The target was a DUF503 domain-containing protein from Candidatus Cloacimonadota.

Target sequence: MKIGNCVVEIYIPNTSTLKEKRSVIKGLKDRIHNKFNVSISEIDKNDNHKHSTIAFVTVSNSSRYTDKILAQVIKFMEKQKQFEIISYNTEIF

Starting nanobody, numbered sequentially along the chain: QVQLVESGGGLVQAGGSLRLSCAASGIIDDIAAMAWYRQDPGKQRALVARIYNNGDAFYDDSVKGRFTISRDNAKNTVHLQMNSLKPEDTAVYYCNAFLLSDFESYWGQGTQVTVSS

In silico complex, binder last:
């Protein structure tokens, strides 16, 4: 069993309220959940309207396959226009 | 405070190359990502390429295979090698850095790139 974890820092430049940020994050989670077999959540900066720390995880029987799924989610996020990825870190164990 | 200084813009014929450079100075301890954006008249700035601290890079689809972003962490400098330039690459290019210390984005003043047919 291989578990893949990715922690992503994002910047959301065009929000002025927490309600607007939560809408952006919900939309992102819904789109990722519809396309990828991952569990995804905001894990930090919940009360900051311009920033978010998001984590997603997945499991498979292959480190290579798990790493590929995590990379595909990151590439999907990079194409979204509502926010910018600042940094991310991937671990497989 | 962080200051970003761009250089390397100019006029070039289609098919030519330019190398943009951007140096960060000031309080620069926690630069997370550096990027190049472009701005067309009457439009918002658009991401061209970004490089993260882990060395990974993202490119807009329109520049993949033609542009290469690189980063010299020792000098806090980012470069954009622009090959096979097209007239549609004409724009003002802005350097961008994101600092984790204050969670803010910093911008250079921009450099003009003009590609003639």
């Amino acid at each position: 069993m291989k578990i893949g974890n990715c922690v992503v820092e994002i910047y959301i430049p065009n929000t002025s309220t927490l309600k607007e940020k939560r809408s952006v994050i919900k939309g992102l989670k819904d789109r990722i959940h519809n396309k990828f077999n991952v569990s995804i959540s905001e894990i930090d900066k919940n009360d900051n309207h311009k920033h978010s720390t998001i984590a997603f995880v997945t499991v498979s029987n292959s480190s290579r396959y798990t790493d590929k799924i995590l990379a595909q989610v990151i590439k999907f996020m990079e194409k979204q226009k509502q926010f910018e990825i600042i940094s991310y870190n991937t671990e497989i164990f | 405070q962080v200051q970003l200084v761009e250089s390397g813009g100019g006029l070039v014929q289609a098919g030519g190359s330019l190398r943009l450079s951007c140096a960060a100075s000031g309080i620069i301890d926690d630069i997370a990502a550096m990027a190049w954006y472009r701005q067309d008249p009457g439009k918002q700035r658009a991401l061209v390429a970004r490089i993260y601290n882990n060395g990974d890079a993202f490119y807009d689809d329109s520049v993949k295979g033609r542009f290469t972003i690189s980063r010299d962490n020792a000098k806090n400098t980012v470069h954009l090698q622009m090959n096979s330039l097209k007239p549609e690459d004409t724009a003002v290019y802005y350097c961008n850095a994101f600092l984790l210390s204050d969670f803010e984005s910093y911008w250079g003043q921009g450099t003009q790139v003009t590609v003639s047919s």

Every structure described here, and every gain, loss or tie in binding, was computed rather than measured.

The first design changed the binder's isoleucine 31 to proline in CDR1, and aspartate 56 to asparagine and phenylalanine 58 to tyrosine in CDR2. Its predicted affinity was higher than that of the starting nanobody, and it became the parent, the design on which further swaps were made. Position 31 had no lasting contact before or after. Asn56 lay against the target's Tyr88 and hydrogen-bonded to it, as the aspartate had, while Tyr58 kept a ring against the target's Glu78. The binder's Phe103 newly reached the target's Tyr11. Shedding a negative charge may have suited this glutamate-bearing surface, but no single swap could be credited.

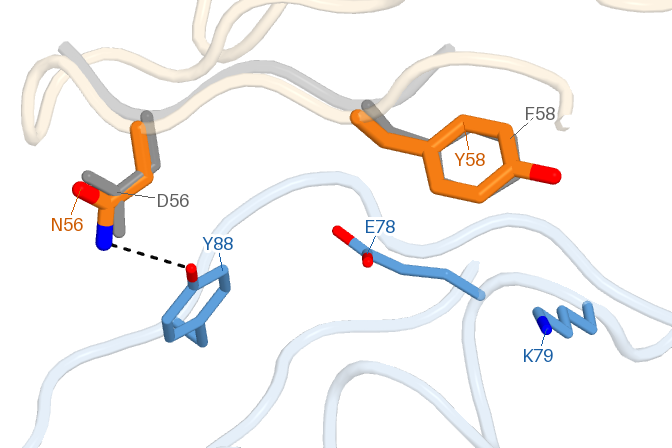
Phenylalanine 58 to tyrosine and aspartate 56 to asparagine near the target's Glu78, Lys79 and Tyr88, with old side chains gray, new ones orange and target residues blue. In every panel, a dashed line is a polar contact in that particular model; the description keeps to bonds found in a majority of the models.

For asparagine 54 to methionine in CDR2, with leucine 100 to isoleucine and phenylalanine 103 to valine in CDR3, the model expected binding to fall steeply. The variant could not be placed reliably on the target. In the parent, Asn54 hydrogen-bonded to the backbone of the target's Tyr88, Leu100 touched its Ile86, and Phe103 rested against its Tyr11 and His51. Methionine lacks the amide for that bond and valine lacks the ring's reach, so either loss could have mattered.

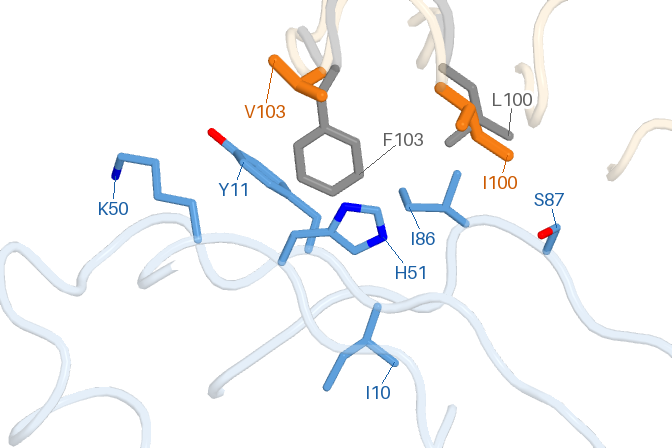
Phenylalanine 103 to valine and leucine 100 to isoleucine, overlaid on the parent's pose near the target's Tyr11, His51 and Ile86.

The binder was next changed by tyrosine 58 to valine alone. What followed in the prediction was severe impairment, with no dependable binding mode. Both phenylalanine and tyrosine had lain against the target's Glu78, which suggested that a broad ring was needed to cover that helix residue and that a short, branched side chain fell short.

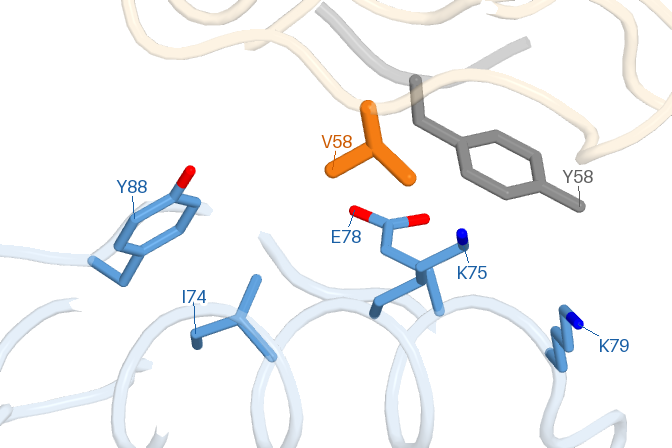
Tyrosine 58 to valine beside the target's Lys75, Glu78 and Tyr88.

A design with tyrosine 52 to phenylalanine in CDR2, and phenylalanine 98 to threonine and leucine 100 to glycine in CDR3, was modelled as a far weaker binder than the parent. Its position on the target was uncertain. Tyr52 had hydrogen-bonded to the target's Glu78 while its ring met Ile85, Ile86 and Tyr88. Phe98 had covered the target's Tyr11 and Ile86, and Leu100 also touched Ile86. The swaps removed a hydroxyl and much nonpolar surface together, so their costs could not be separated.

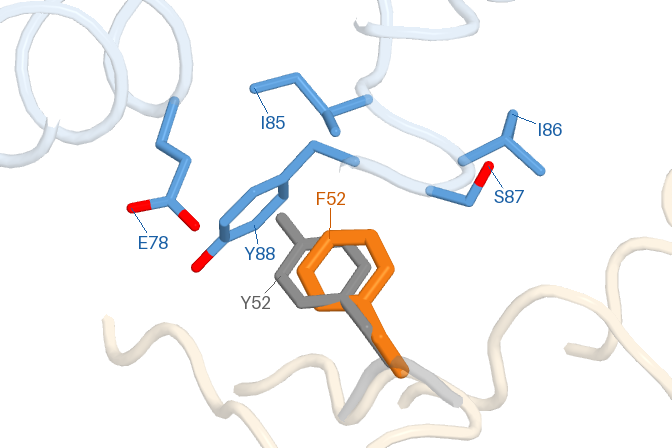
Tyrosine 52 to phenylalanine, superimposed on the parent's pose by the target's Glu78, Ile85, Ile86 and Tyr88.

Carrying alanine 32 to arginine in CDR1, tyrosine 52 to valine and phenylalanine 98 to histidine, the binder was predicted to be much weaker than the parent. No convincing complex emerged. Ala32 had only grazed the target's Ile86, and arginine brought bulk and charge to that spot. Valine offered neither the ring nor the hydroxyl of Tyr52, and histidine put a more polar ring where Phe98 had met nonpolar surface. Any of these could have contributed.

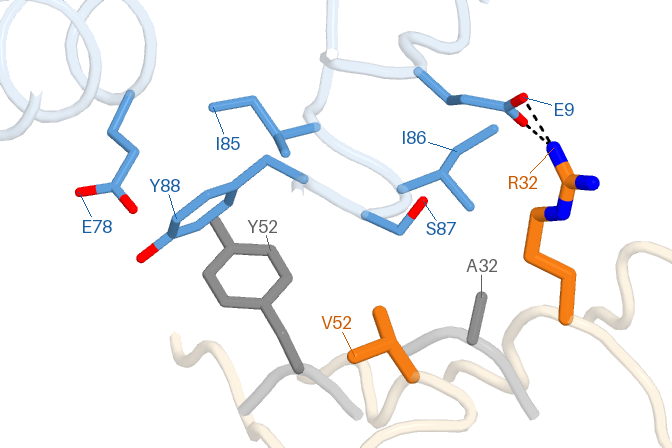
Tyrosine 52 to valine and alanine 32 to arginine near the target's Glu9, Glu78, Ile86 and Tyr88.

With isoleucine 28 to threonine in CDR1, the computed affinity was higher than the parent's, and this design became the new parent. Neither residue held a contact with the target, so the interface did not explain the gain. A small polar side chain may simply have suited the loop better.

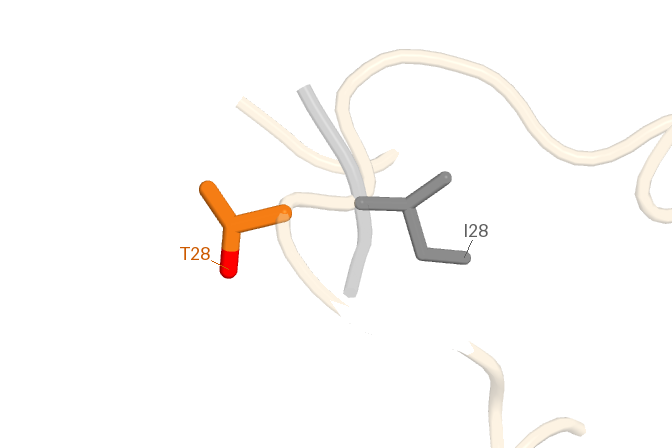
Isoleucine 28 to threonine, with the old binder laid onto the new pose and no target residue close enough to draw.

For tyrosine 52 to histidine, the model expected a sharp drop in binding, and it found no reliable pose. This swap isolated position 52. Histidine is aromatic and can form hydrogen bonds, but it is shorter and more polar than tyrosine. It probably could not both reach the target's Glu78 and cover the strand at Ile85, Ile86 and Tyr88.

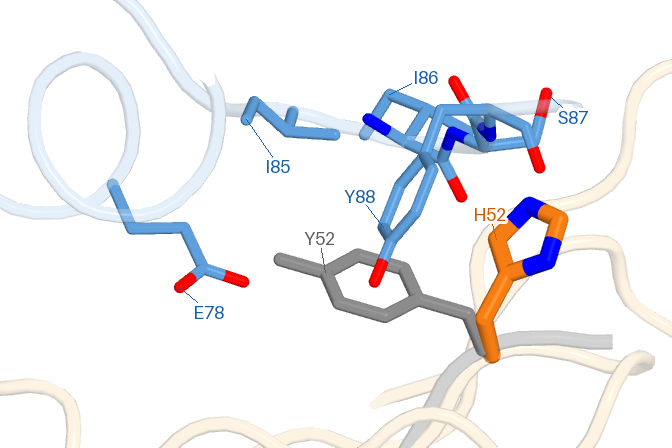
Tyrosine 52 to histidine, set on the parent's pose beside the target's Glu78, Ile85, Ile86 and Tyr88.

The parent was then altered by tyrosine 52 to glycine, tyrosine 58 to leucine and leucine 100 to phenylalanine. The predicted result was a large loss of binding, with no settled placement. Both rings that had met the target's Glu78 were gone, a loss consistent with the single swaps at 52 and 58. Whether a phenylalanine at 100 could fit against the target's Ile86 remained unknown.

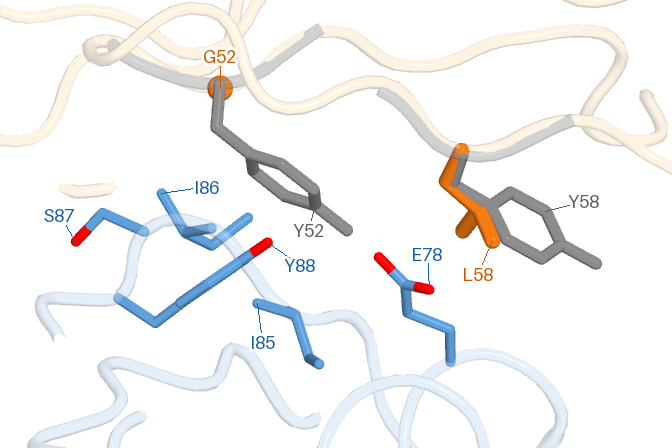
Tyrosine 52 to glycine and tyrosine 58 to leucine, overlaid on the parent's pose near the target's Glu78, Ile86 and Tyr88.

The alanine 57 to isoleucine variant, set against the parent, was a weaker binder in the model. This CDR2 position made no stable contact in either form, but contacts changed elsewhere. The binder's Arg50 traded its salt bridge with the target's Glu84 for one with Glu78, Tyr52 reached the target's Ser87, and the binder's Asp61 paired with the target's Lys75. These changes did not readily explain the decline.

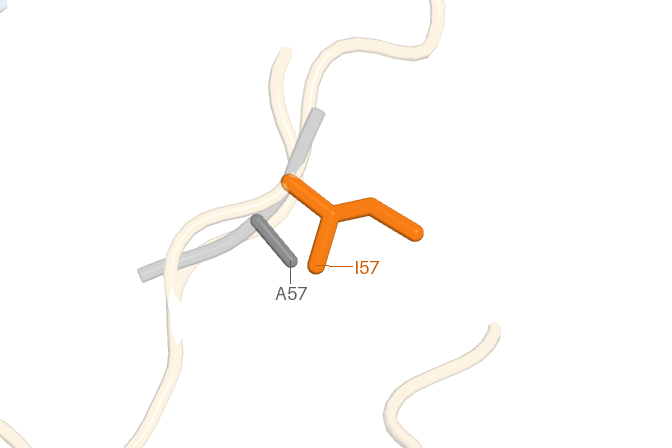
Alanine 57 to isoleucine, with no target residue near enough to be shown.

Carrying tyrosine 52 to tryptophan, asparagine 54 to tryptophan and phenylalanine 98 to methionine, the binder was predicted to be weaker than the parent, and it sat differently on the target. Trp52 gave up the target's Glu78, hydrogen-bonding instead to Glu84 and touching Tyr11 and Ile86. Trp54 leaned on the target's Ser87 and Tyr88 without the old backbone bond, and Met98 kept Tyr11 but lost Ile86. The binder's Asn56 and Tyr58 left their former partners and bonded to the backbone of the target's Ile85. The bulkier rings seemed to favor another fit, whose new contacts did not repay those lost.

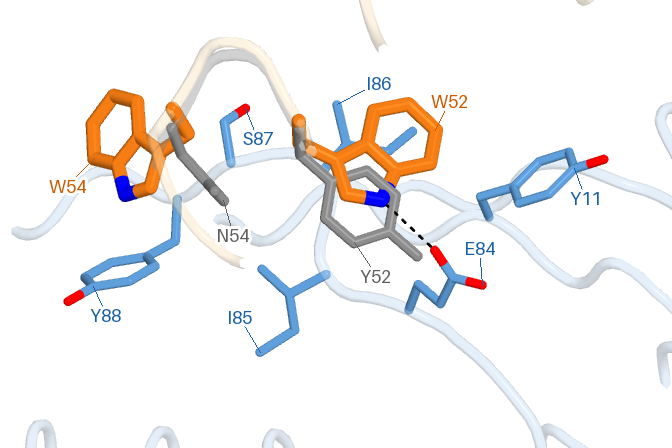
Tyrosine 52 to tryptophan and asparagine 54 to tryptophan near the target's Tyr11, Glu84, Ile86 and Tyr88, with the old binder laid onto the new pose.

With asparagine 54 to arginine and tyrosine 58 to glutamine, the modelled affinity was far below the parent's, and the pose was unresolved. Arginine can donate hydrogen bonds, but it is probably too long to meet the backbone of the target's Tyr88 as asparagine did. Glutamine removed the ring over the target's Glu78, which might have been enough by itself.

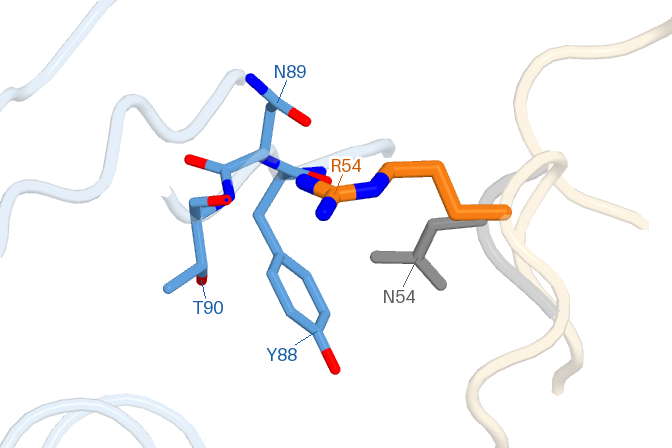
Asparagine 54 to arginine, placed on the parent's pose by the target's Tyr88, Asn89 and Thr90.

For arginine 50 to glutamine in CDR2, asparagine 54 to threonine and phenylalanine 103 to tyrosine, binding was expected to fall heavily. The model gave no trustworthy complex. Glutamine could not reproduce the salt bridge from Arg50 to the target's Glu84, and threonine shortened the reach toward the target's Tyr88 backbone. Tyrosine added a hydroxyl where Phe103 had nestled among the target's Tyr11, Lys50 and His51. The cost could not be assigned to any one swap.

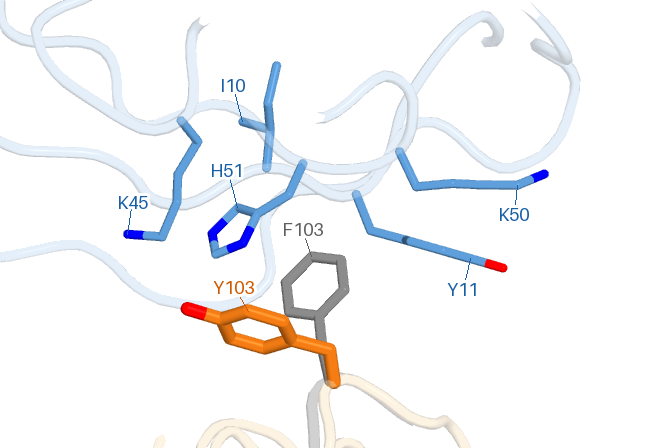
Phenylalanine 103 to tyrosine, superimposed on the parent's pose near the target's Tyr11, Lys50 and His51.

CDR3 was changed by leucine 99 to isoleucine and leucine 100 to arginine. What followed was a predicted enhancement, and the design became the parent. Position 99 stayed clear of the target, while position 100 exchanged a nonpolar contact with the target's Ile86 for a salt bridge with Glu9. The binder's Glu104 also gained a hydrogen bond to the target's Tyr11, Phe103 reached its Asn48, and Asp61 paired with its Lys75, although Arg50 lost the bridge to Glu84. The long, positive side chain at 100 was the likelier source of the gain, but it was not tested alone.

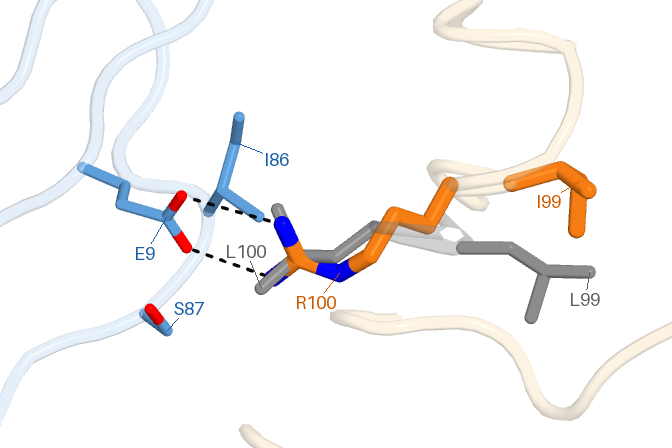
Leucine 100 to arginine and leucine 99 to isoleucine near the target's Glu9, Ile86 and Ser87.

The variant with asparagine 56 to aspartate, phenylalanine 98 to tyrosine and serine 105 to aspartate was computed to bind far more weakly than the parent, and it had no well-defined pose. Ser105, in CDR3, had touched the target's Tyr11 and hydrogen-bonded to its Glu84, so aspartate there would have set like charges together. Tyr98 brought a hydroxyl toward the target's Tyr11 and Ile86. Asp56 seemed the least likely cause, since it had engaged the target's Tyr88 in the starting design.

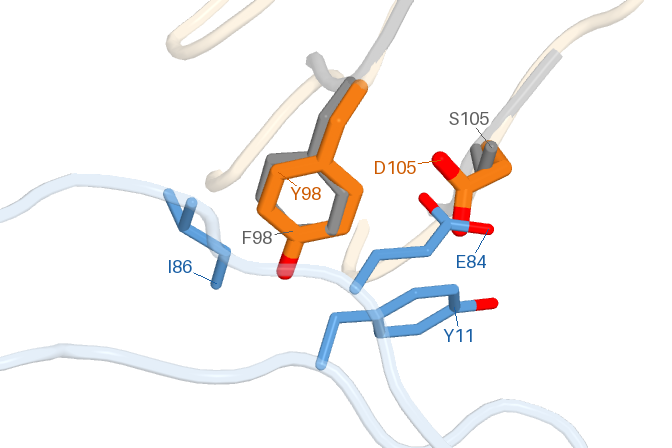
Phenylalanine 98 to tyrosine and serine 105 to aspartate, overlaid on the parent's pose by the target's Tyr11, Glu84 and Ile86.

Carrying aspartate 30 to asparagine in CDR1, asparagine 53 to arginine in CDR2 and phenylalanine 103 to alanine, the binder was predicted to be much weaker than the parent. Positions 30 and 53 had no persistent contact in either design. Phe103 had spanned the target's Tyr11, Asn48, Lys50, His51 and Ile86, whereas alanine merely brushed Tyr11. Losing the ring was the most plausible cause, though indirect effects of the other swaps were not excluded.

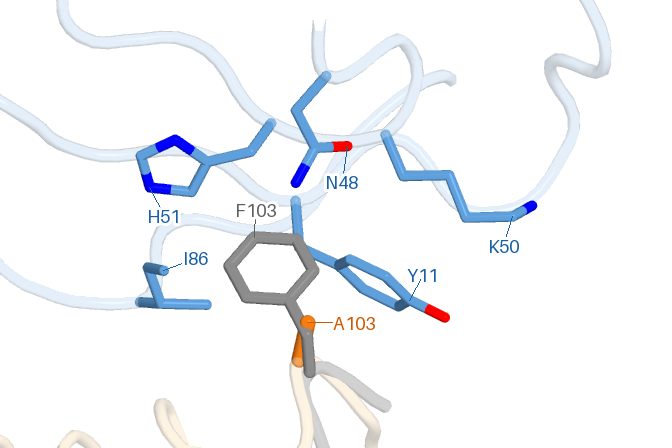
Phenylalanine 103 to alanine among the target's Tyr11, Asn48, Lys50, His51 and Ile86.

With phenylalanine 98 to leucine alone, the predicted affinity was far lower than the parent's. Leucine still touched the target's Tyr11 and Ile86, but the binder's Phe103 lost the target's Asn48 and Lys50, and Glu104 lost its hydrogen bond to Tyr11. The flat ring at 98 may therefore have braced the rest of CDR3, a role that nonpolar character alone did not fill.

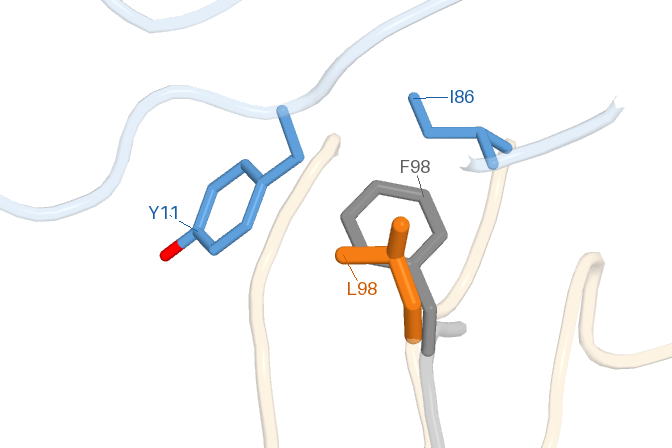
Phenylalanine 98 to leucine against the target's Tyr11 and Ile86.

For alanine 57 to isoleucine, now made on the parent bearing Ile99 and Arg100, the model expected binding to rise, and the swap was carried forward. Residue 57 again stayed off the target, but the binder's framework became more involved. Gln44 touched the target's Lys81, Arg45 made a backbone hydrogen bond with that lysine, and Leu47 met the target's Glu78. An unfavorable approach of the binder's Lys64 to the target's Lys75 also disappeared. Since the same swap had lowered predicted binding earlier, its effect appeared indirect and dependent on the surrounding sequence.

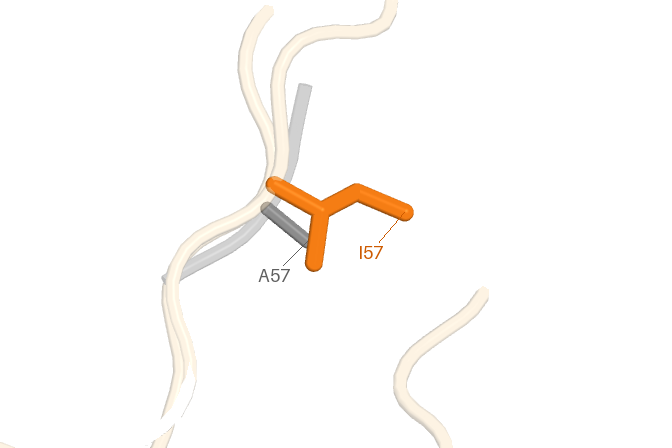
Alanine 57 to isoleucine, with no target residue within drawing range.

The binder was changed by asparagine 53 to leucine. The computed result was essentially no net effect, and the parent was retained. Neither side chain engaged the target, which fitted the indifference to this exchange of polar for nonpolar.

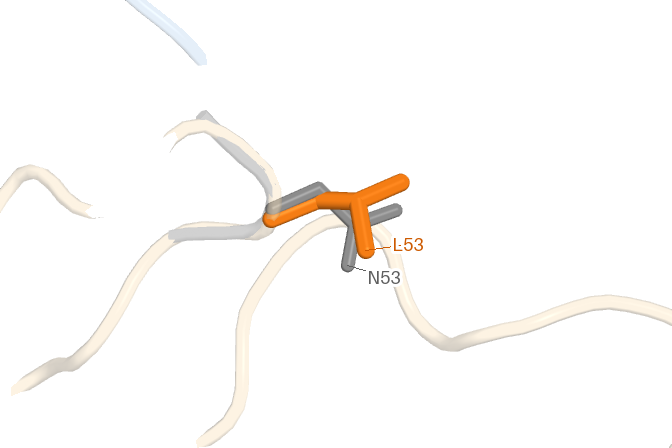
Asparagine 53 to leucine, with no target residue close enough to appear.

The asparagine 96 to arginine variant, set against the parent, was a roughly equivalent binder in the prediction and was not kept. At the base of CDR3, Asn96 had scarcely reached the target's Glu84, whereas arginine lay against it and formed a salt bridge. The binder's Arg50 also paired with Glu84, while Gln44 lost the target's Lys81. That loss, or the cost of stripping water from charged groups, may have offset the new bridges.

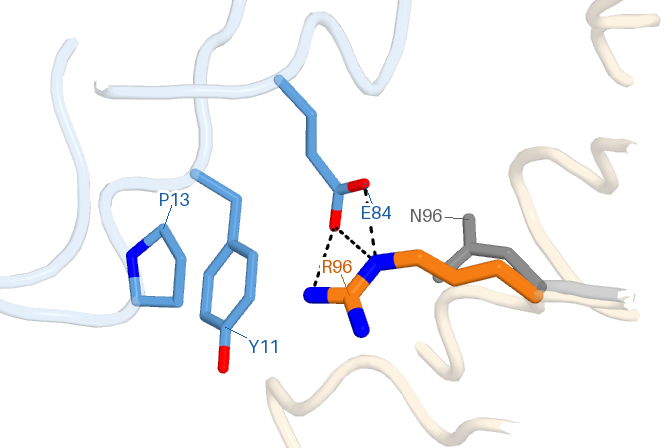
Asparagine 96 to arginine near the target's Tyr11, Pro13 and Glu84.

The best design overall was thus the parent carrying Thr28, Pro31, Asn56, Ile57, Tyr58, Ile99 and Arg100. It was predicted to bind far better than the starting nanobody, through a confidently modelled interface.

Final sequence: QVQLVESGGGLVQAGGSLRLSCAASGITDDPAAMAWYRQDPGKQRALVARIYNNGNIYYDDSVKGRFTISRDNAKNTVHLQMNSLKPEDTAVYYCNAFIRSDFESYWGQGTQVTVSS

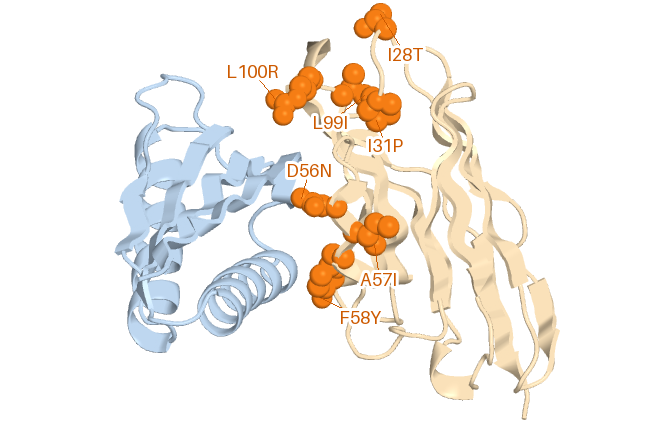
The whole final complex, with the target pale blue, the binder pale orange and side chains that differ from the start as orange spheres.

The predictions favored a binder that covered the target's strand from Glu84 to Asn89, together with neighboring Tyr11 and helical Glu78, using aromatic rings of particular shapes. In CDR2, they favored tyrosine at 52 to bond to Glu78 while covering Ile85 through Tyr88, and a ring at 58 against the helix. In CDR3, they favored phenylalanine at 98 over Tyr11 and Ile86, and at 103 against Tyr11, Lys50 and His51. Single swaps supported the choices at 52, 58 and 98, while the case for 103 rested on combined swaps.

Around these rings, the favored design used short polar side chains: Asn54 and Asn56 at the backbone of the target's Tyr88, and Ser105 and Glu104 hydrogen-bonding to its Glu84 and Tyr11, respectively. Its charges were complementary, with the binder's Arg100 at Glu9, Arg50 at Glu78, and Asp61 at Lys75 and Lys79. The predictions disfavored shrinking or reshaping the central rings, and probably also replacing Asn54 or placing an acid next to the target's Glu84. Extra salt bridges to Glu84 brought no net predicted gain, and swaps away from the contact surface had to be judged afresh in each parent.